Interviewer: The target is WapQ, a eukaryotic-type heptose kinase from Methylophaga: MIKEVWSASNTEIATKFLDYCPTLESIFDYQATIISKGTQSEVMRFNIEDTGFYIKRYFRTKGLRSHLGYSRLRMEIRNQQRFLRWGLNAAAVIAYGERYRFTHTLKGALVTLAVNNSSNLEDISRNSPELFKNKAWLSQVIKQVAEMARILHEHRFCHNDLFLRNLLIQQNSDQPKLFLIDCPSGCFWFGTFLSKRKVKDIASLDKHASLYLSRTQRLRFLLYYRQSKRLTKSDKRFIRDVLDYSRRKNG

The starting design is a 68-residue minibinder: MRVTVKAKDVKVGDEIVVPNEDGEEVVVKVLAVEFMQEEPDMEYVVFFLPEGFGEINVATNSSIELEV

Here is the predicted structure of the unmutated complex.
């Protein structure tokens, strides 16, 4: 038997969105500019007056995770909601849903509120590289990224995709604000591999950050991440592990 | 009664003790098990758990408590 779920946040914005898109199927009948397209999903922009929304549509998926009821859509929704519950800035979930048979996803959608005046760090590095030379701006970004990573890792959660393209910066005058987006692969780790996965997350950030940050700025990141004023033995061991991971991957 | 086993020895239908998001230990039934190796030194098990928990990843040789 085919079942369908279409759920929305209990907010005025979500109610307004539902007036335009009352069903999951209305999302798939909608003609909009496709922002990004993958093998089994696509992202499009949707606007209602001055309010923007991002809609990620998932098409039929198969695989072990889909058979077990753990579609990429369900994982992404769950992770987005976790970020909000943990007090991180993340794009607000407006609506989501799936059409499914037993545990197989036939189609799905995730709707998030667009963050006004924002760009991801990868696009900023290409289109506005002068911002990476602005020490005051960059110091605020470094602090916020470090604190975000710390909060994730304190929950035993590893993002697995901590790349600059997934770190959204809202430019509100002279105060940048970090938002976390696009985490379908993030998961919990217990036991001995948790430390290695934390190292991998940080090394992923450092791979691109080393192109733009001084050694002192990278150290400042680590002090914020570790909540240390000075490096302890444990901090130095962690730094060594990150650097060793980067060398293995680069060389 | 709680028994300690290695993660690789946990079977579908076993009830394992894990912390929830608040850090409280809860007993959950394992719905499925997947063995993974991402790098030569990283053999781990994925436990698929009931709705609300999702999945967790545990090194194959890590200790896990079963509720029996």
């Amino acid at each position: 038997m085919i079942k369908e779920v279409w759920s929305a946040s209990n907010t005025e914005i979500a109610t307004k969105f539902l007036d335009y898109c009352p069903t999951l199927e209305s999302i798939f009948d909608y003609q909009a500019t496709i922002i990004s397209k993958g093998t089994q999903s696509e992202v499009m922009r949707f606007n209602i007056e001055d309010t923007g929304f991002y809609i990620k549509r998932y098409f039929r998926t198969k695989g072990l995770r889909s058979h077990l009821g753990y579609s990429r859509l369900r994982m992404e929704i769950r992770n987005q909601q976790r970020f909000l519950r943990w007090g991180l800035n993340a794009a607000a979930v407006i609506a989501y849903g799936e059409r499914y048979r037993f545990t197989h996803t036939l189609k799905g959608a995730l709707v998030t509120l667009a963050v006004n005046n924002s760009s991801n760090l990868e696009d900023i590095s290409r289109n506005s590289p002068e911002l990476f030379k602005n020490k005051a701006w960059l110091s605020q970004v470094i602090k916020q990224v470090a604190e975000m990573a710390r909060i994730l890792h304190e929950h035993r959660f590893c993002h697995n995709d901590l790349f600059l393209r997934n770190l959204l910066i809202q430019q509100n005058s002279d105060q940048p604000k970090l938002f976390l987006i696009d985490c379908p692969s993030g998961c919990f780790w217990f036991g001995t591999f948790l430390s290695k996965r934390k190292v991998k997350d940080i090394a992923s950030l450092d791979k691109h950050a080393s192109l733009y940050l001084s050694r002192t700025q990278r150290l400042r990141f680590l002090l914020y991440y570790r909540q240390s004023k000075r490096l302890t033995k444990s901090d130095k061991r962690f730094i060594r592990d990150v650097l060793d991971y980067s060398r293995r991957k680069n060389g | 009664m709680r028994v300690t086993v290695k993660a690789k020895d946990v079977k579908v239908g076993d009830e394992i003790v894990v912390p929830n998001e608040d850090g409280e230990e809860v007993v959950v039934k394992v719905l499925a098990v997947e063995f993974m190796q991402e790098e030569p030194d990283m053999e781990y098990v994925v436990f698929f758990l009931p709705e609300g928990f999702g999945e967790i990843n545990v090194a194959t040789n890590s200790s896990i408590e079963l509720e029996v």

Where do they meet?

Designer: The binder's fifth strand pairs with a target loop containing F188, W189 and F190, next to the helix residue F193. Nearby, the target offers L68, Y70 and basic residues such as R65, R82, R85 and R197. Every structure and outcome here is computed rather than measured.

Interviewer: Is this binder improved by N to I at position 57?

Designer: It appears not; predicted binding worsens sharply. In the fifth strand, N57 pairs its backbone with target F188 and F190, rests against W189, and hydrogen-bonds through its side chain to the F188 backbone. The mutant has no reliable docked position, perhaps because isoleucine cannot make that side-chain bond.

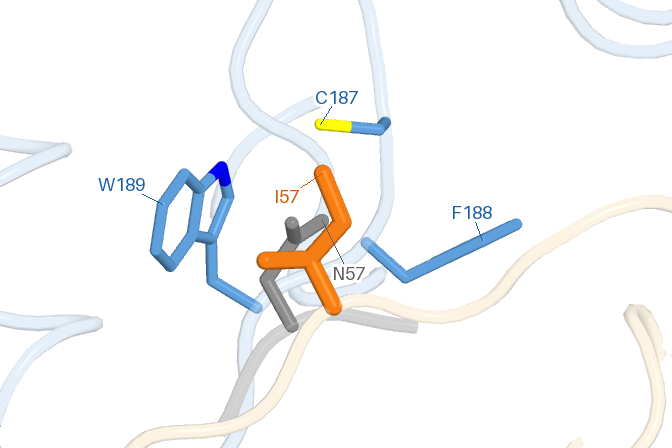
N to I at position 57, with the old side chain gray, the new one orange, and target C187, F188 and W189 blue. Only one of the repeated predictions is pictured each time, with dashes for its possible hydrogen bonds; the text counts only contacts that most of the models share.

Interviewer: Describe the change in predicted affinity from N to D at position 57.

Designer: Predicted affinity falls steeply, again without a convincing placement. Aspartate has nearly asparagine's shape but cannot donate a side-chain hydrogen bond, which suggests the amide matters.

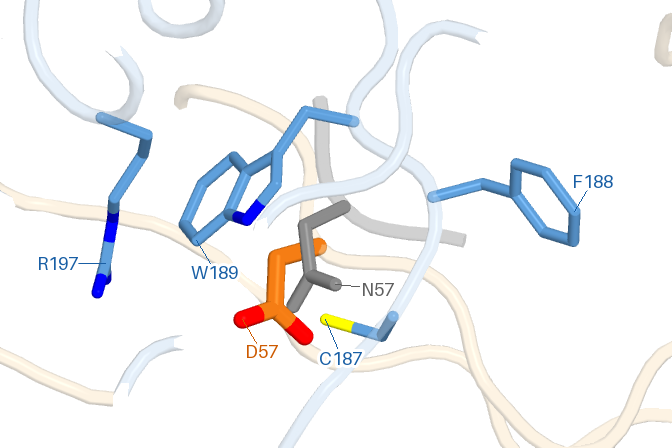
N to D at position 57, with target C187, F188, W189 and R197.

Interviewer: True or false: S to D at position 62 would cost some binding.

Designer: False; it is predicted to gain a great deal. The loop residue S62 only grazes target G191 and T192, whereas D62 sits against T192 and hydrogen-bonds to both its backbone and side chain, plausibly anchoring the loop. Elsewhere, binder V18 meets target F190, and binder E21 gains a hydrogen bond to target W86. This mutant becomes the parent sequence.

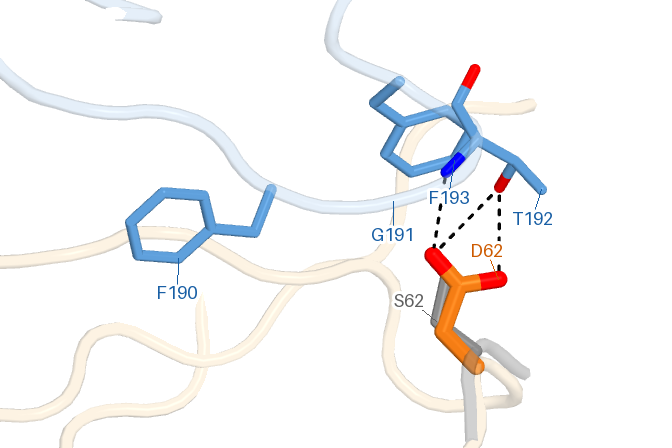
S to D at position 62, with target F190, G191, T192 and F193.

Interviewer: If the parent sequence acquires P to Y at position 19 and A to V at position 32, which way would binding move?

Designer: Downward, the prediction says. In the second strand, Y19 keeps proline's contact with target F190 and also reaches R156. In the third, V32 only brushes target L68, against which alanine packs. Neither substitution can be blamed separately, and both are dropped.

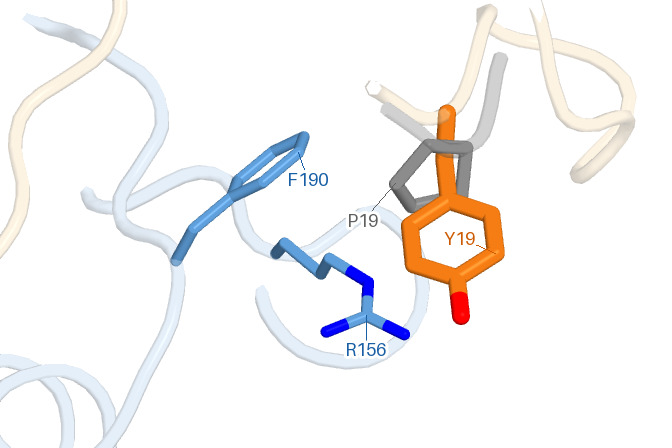
P to Y at position 19, with target R156 and F190.

Interviewer: Is the binder improved by F to W at position 53?

Designer: It appears so; modelled binding strengthens. This loop position keeps its backbone hydrogen bond to target R82, and the larger ring now reaches target F190, although binder V18 loses its own contact there. The new aromatic packing probably explains the gain, and W53 joins the parent sequence.

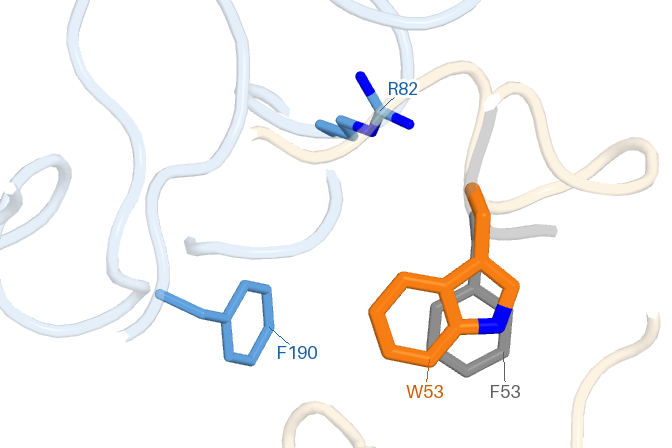
F to W at position 53, with target R82 and F190.

Interviewer: Describe the change in predicted affinity from Y to W at position 44.

Designer: Predicted affinity holds about steady. From the fourth strand, either ring lies against target W189 and F193, so extra size seems to add little. Y44 stays.

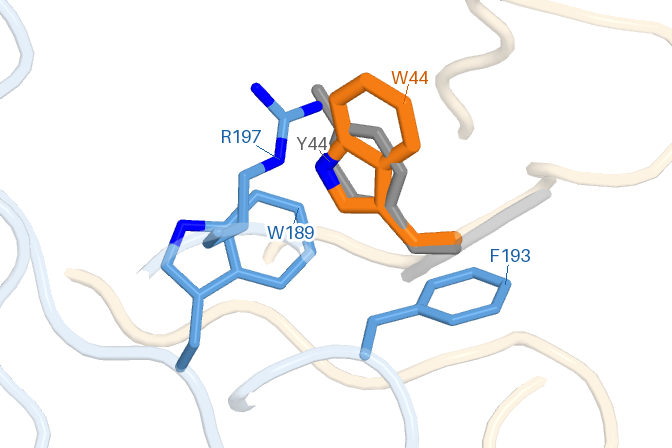
Y to W at position 44, with target W189, F193 and R197.

Interviewer: True or false: A to I at position 59 would cost some binding.

Designer: True, and the predicted loss is large. A59, in the fifth strand, tucks against target F193, but the mutant cannot be placed with confidence. A branched side chain may be too bulky there.

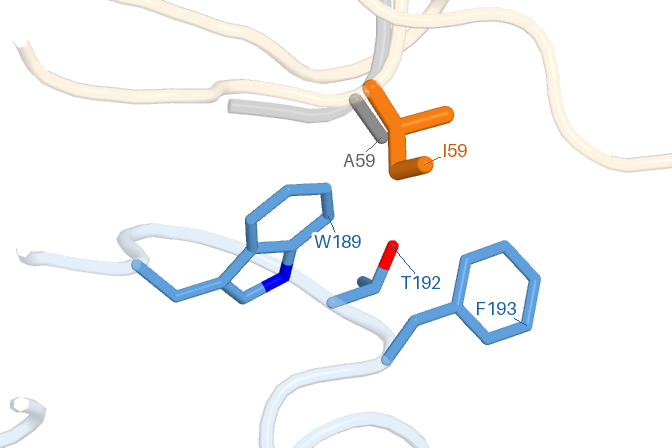
A to I at position 59, with target W189, T192 and F193.

Interviewer: Suppose the parent sequence acquires G to P at position 52 and A to G at position 59. Where does binding go?

Designer: Upward, by prediction, and both are carried forward. P52 keeps glycine's backbone hydrogen bond to target R82, while G59 trades alanine's packing on target F193 for glancing contact with F190 and F193. Binder E55 picks up target M75, binder D62 picks up target G191, and binder E34 leaves target L64. Proline may stiffen its loop, or glycine may ease the fit, but neither can be credited alone.

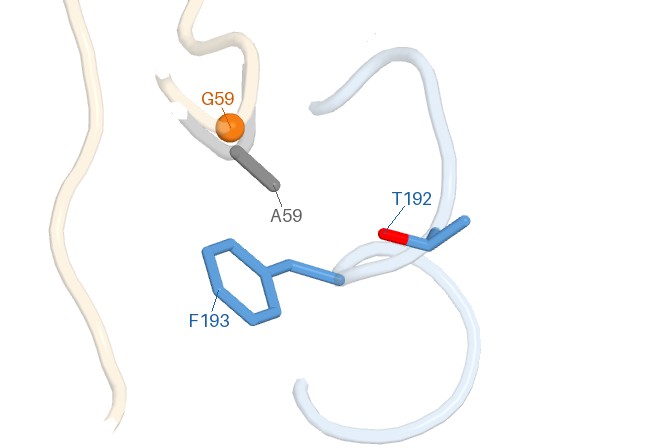
A to G at position 59, with target T192 and F193.

Interviewer: Is the binder improved by A to W at position 32?

Designer: It appears not; computed binding hardly changes. Tryptophan packs against target L68, which alanine now only skims, but binder G54 loses its backbone hydrogen bond to target Y70. The effects may cancel, and A32 stays.

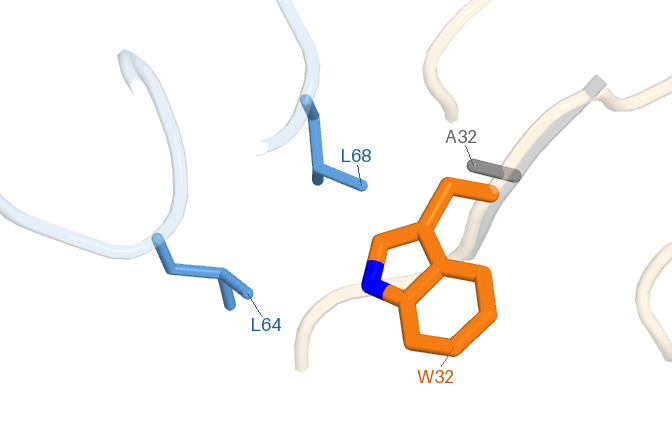
A to W at position 32, with target L64 and L68.

Interviewer: Describe what N to W at position 57 does to predicted affinity.

Designer: Predicted affinity falls. W57 keeps the backbone pairing with target F188 and F190 and touches C187 as well as W189, but the side-chain bond to F188 disappears. Binder E21 also stops packing against target W86. Added surface seems a poor replacement for the amide, so N57 stays.

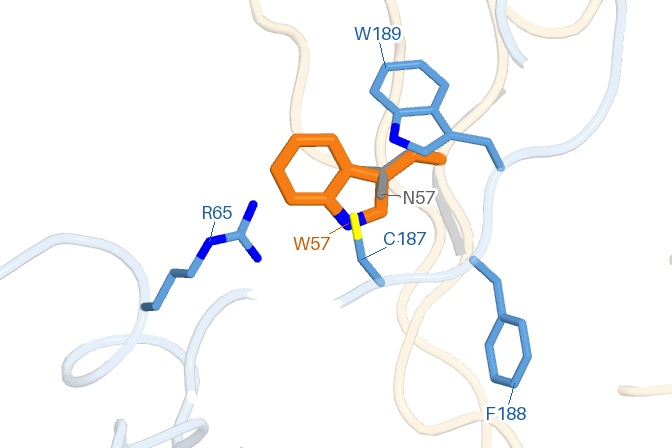
N to W at position 57, with target R65, C187, F188 and W189.

Interviewer: True or false: L to P at position 49 would cost some binding.

Designer: True, a loss is expected. This loop position retains its backbone hydrogen bond to target Y70, and binder E21 gains a salt bridge to target R82. However, binder G54, E55 and I56 lose contacts with target Y70, M75 and F188, respectively. Proline may distort the stretch that follows it, and L49 stays.

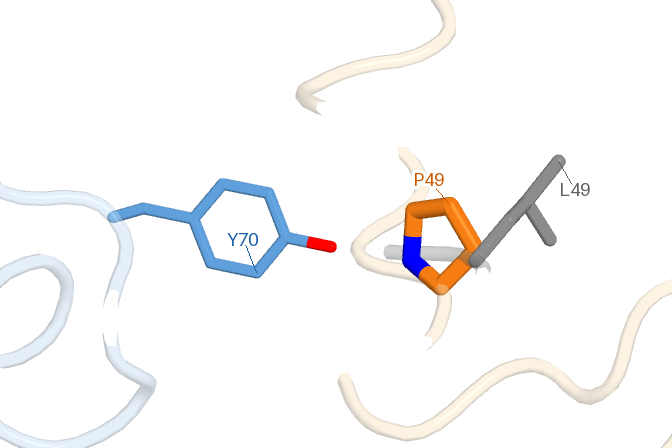
L to P at position 49, with target Y70.

Interviewer: If the parent sequence acquires F to D at position 48, which way would binding move?

Designer: Probably nowhere; the prediction stays flat. F48, in the fourth strand, lies against target R65 and Y70. Aspartate gives up R65 but still touches Y70 and adds a hydrogen bond to it. Binder E55 also meets Y70, while binder E21, E38 and L49 each lose an interaction, with target W86, K200 and Y70 respectively. The trade looks even, and F48 stays.

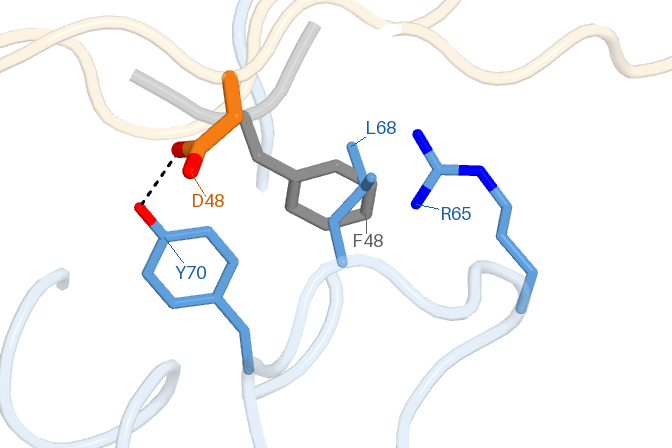
F to D at position 48, with target R65, L68 and Y70.

Interviewer: Is the binder improved by E to D at position 21?

Designer: It appears not; predicted binding is much the same. The shorter acid preserves this loop's salt bridge to target R85 and its hydrogen bond and packing with W86. Binder G54 loses its bond to target Y70 without evident cost. E21 stays.

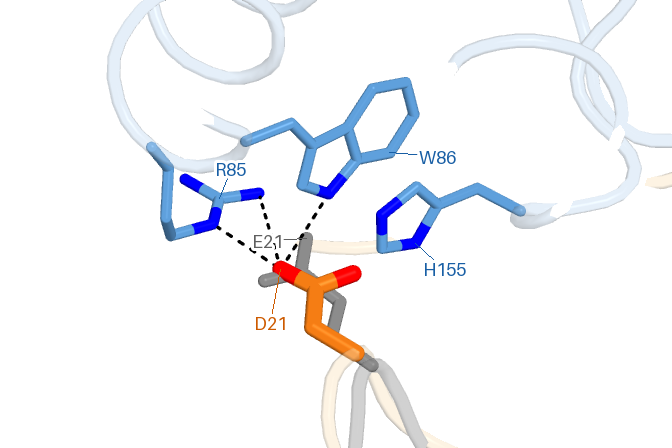
E to D at position 21, with target R85, W86 and H155.

Interviewer: Describe the change in predicted affinity from G to T at position 59.

Designer: Predicted affinity drops sharply. Where glycine makes only faint contact, threonine hydrogen-bonds to the backbones of target F190 and F193 and presses against F193. Yet binder M42, Y44 and G54 lose contacts with target W189, F193 and Y70, respectively. As with isoleucine, bulk here may push the rest of the interface out of place. G59 stays.

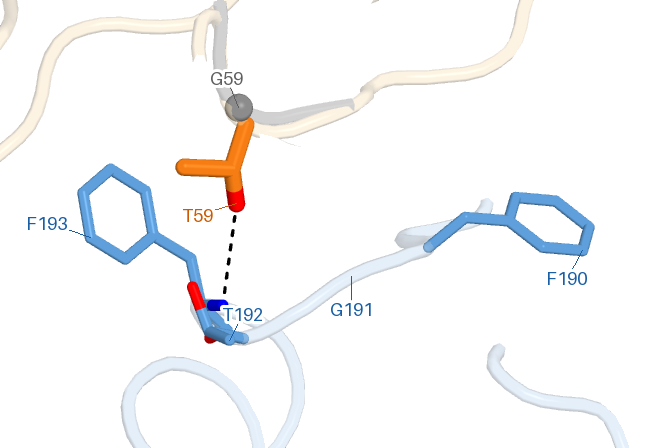
G to T at position 59, with target F190, G191, T192 and F193.

Interviewer: True or false: V to M at position 58 would cost some binding.

Designer: False; modelled binding is retained. Both hydrophobic side chains meet target F190 from the fifth strand, apparently about equally well, so V58 stays.

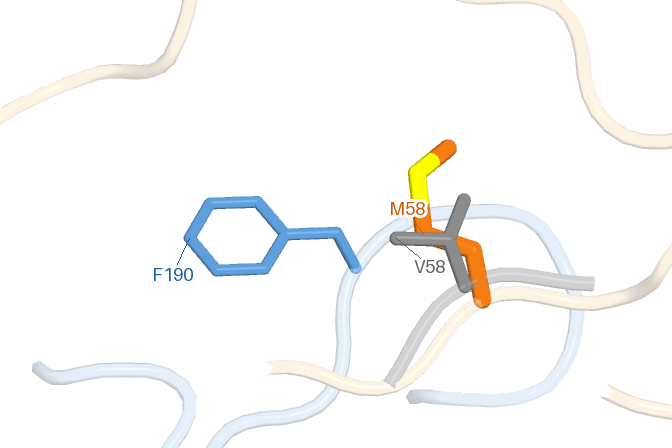
V to M at position 58, with target F190.

Interviewer: Which design comes out best?

Designer: The one combining S to D at position 62, F to W at position 53, G to P at position 52 and A to G at position 59. It is predicted to bind far better than the start: MRVTVKAKDVKVGDEIVVPNEDGEEVVVKVLAVEFMQEEPDMEYVVFFLPEPWGEINVGTNDSIELEV

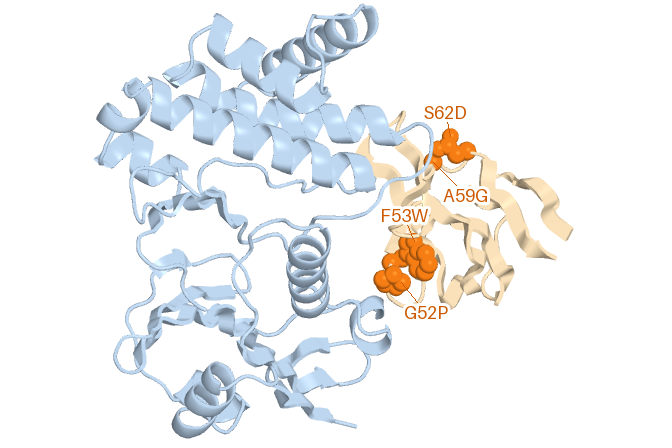
The final complex, with the target pale blue, the binder pale orange, and side chains that differ from the start as orange spheres.

Interviewer: What does this target want from a binder?

Designer: The predictions favor a strand paired with target F188 and F190, with asparagine at binder position 57 and a tiny residue, glycine or alanine, at 59. They reward aspartate at 62, bonding to target T192, and tryptophan at 53, reaching target F190. Around that core, the best design keeps binder M42 and an aromatic at 44 against target W189 and F193, hydrophobic residues at 56 and 58, and acids facing the target's arginines and lysines.

Binder positions 21, 44, 48 and 58 tolerate the alternatives tried, as 32 tolerates tryptophan. The predictions argue against replacing N57, putting a branched side chain at 59 or proline at 49, and combining tyrosine at 19 with valine at 32.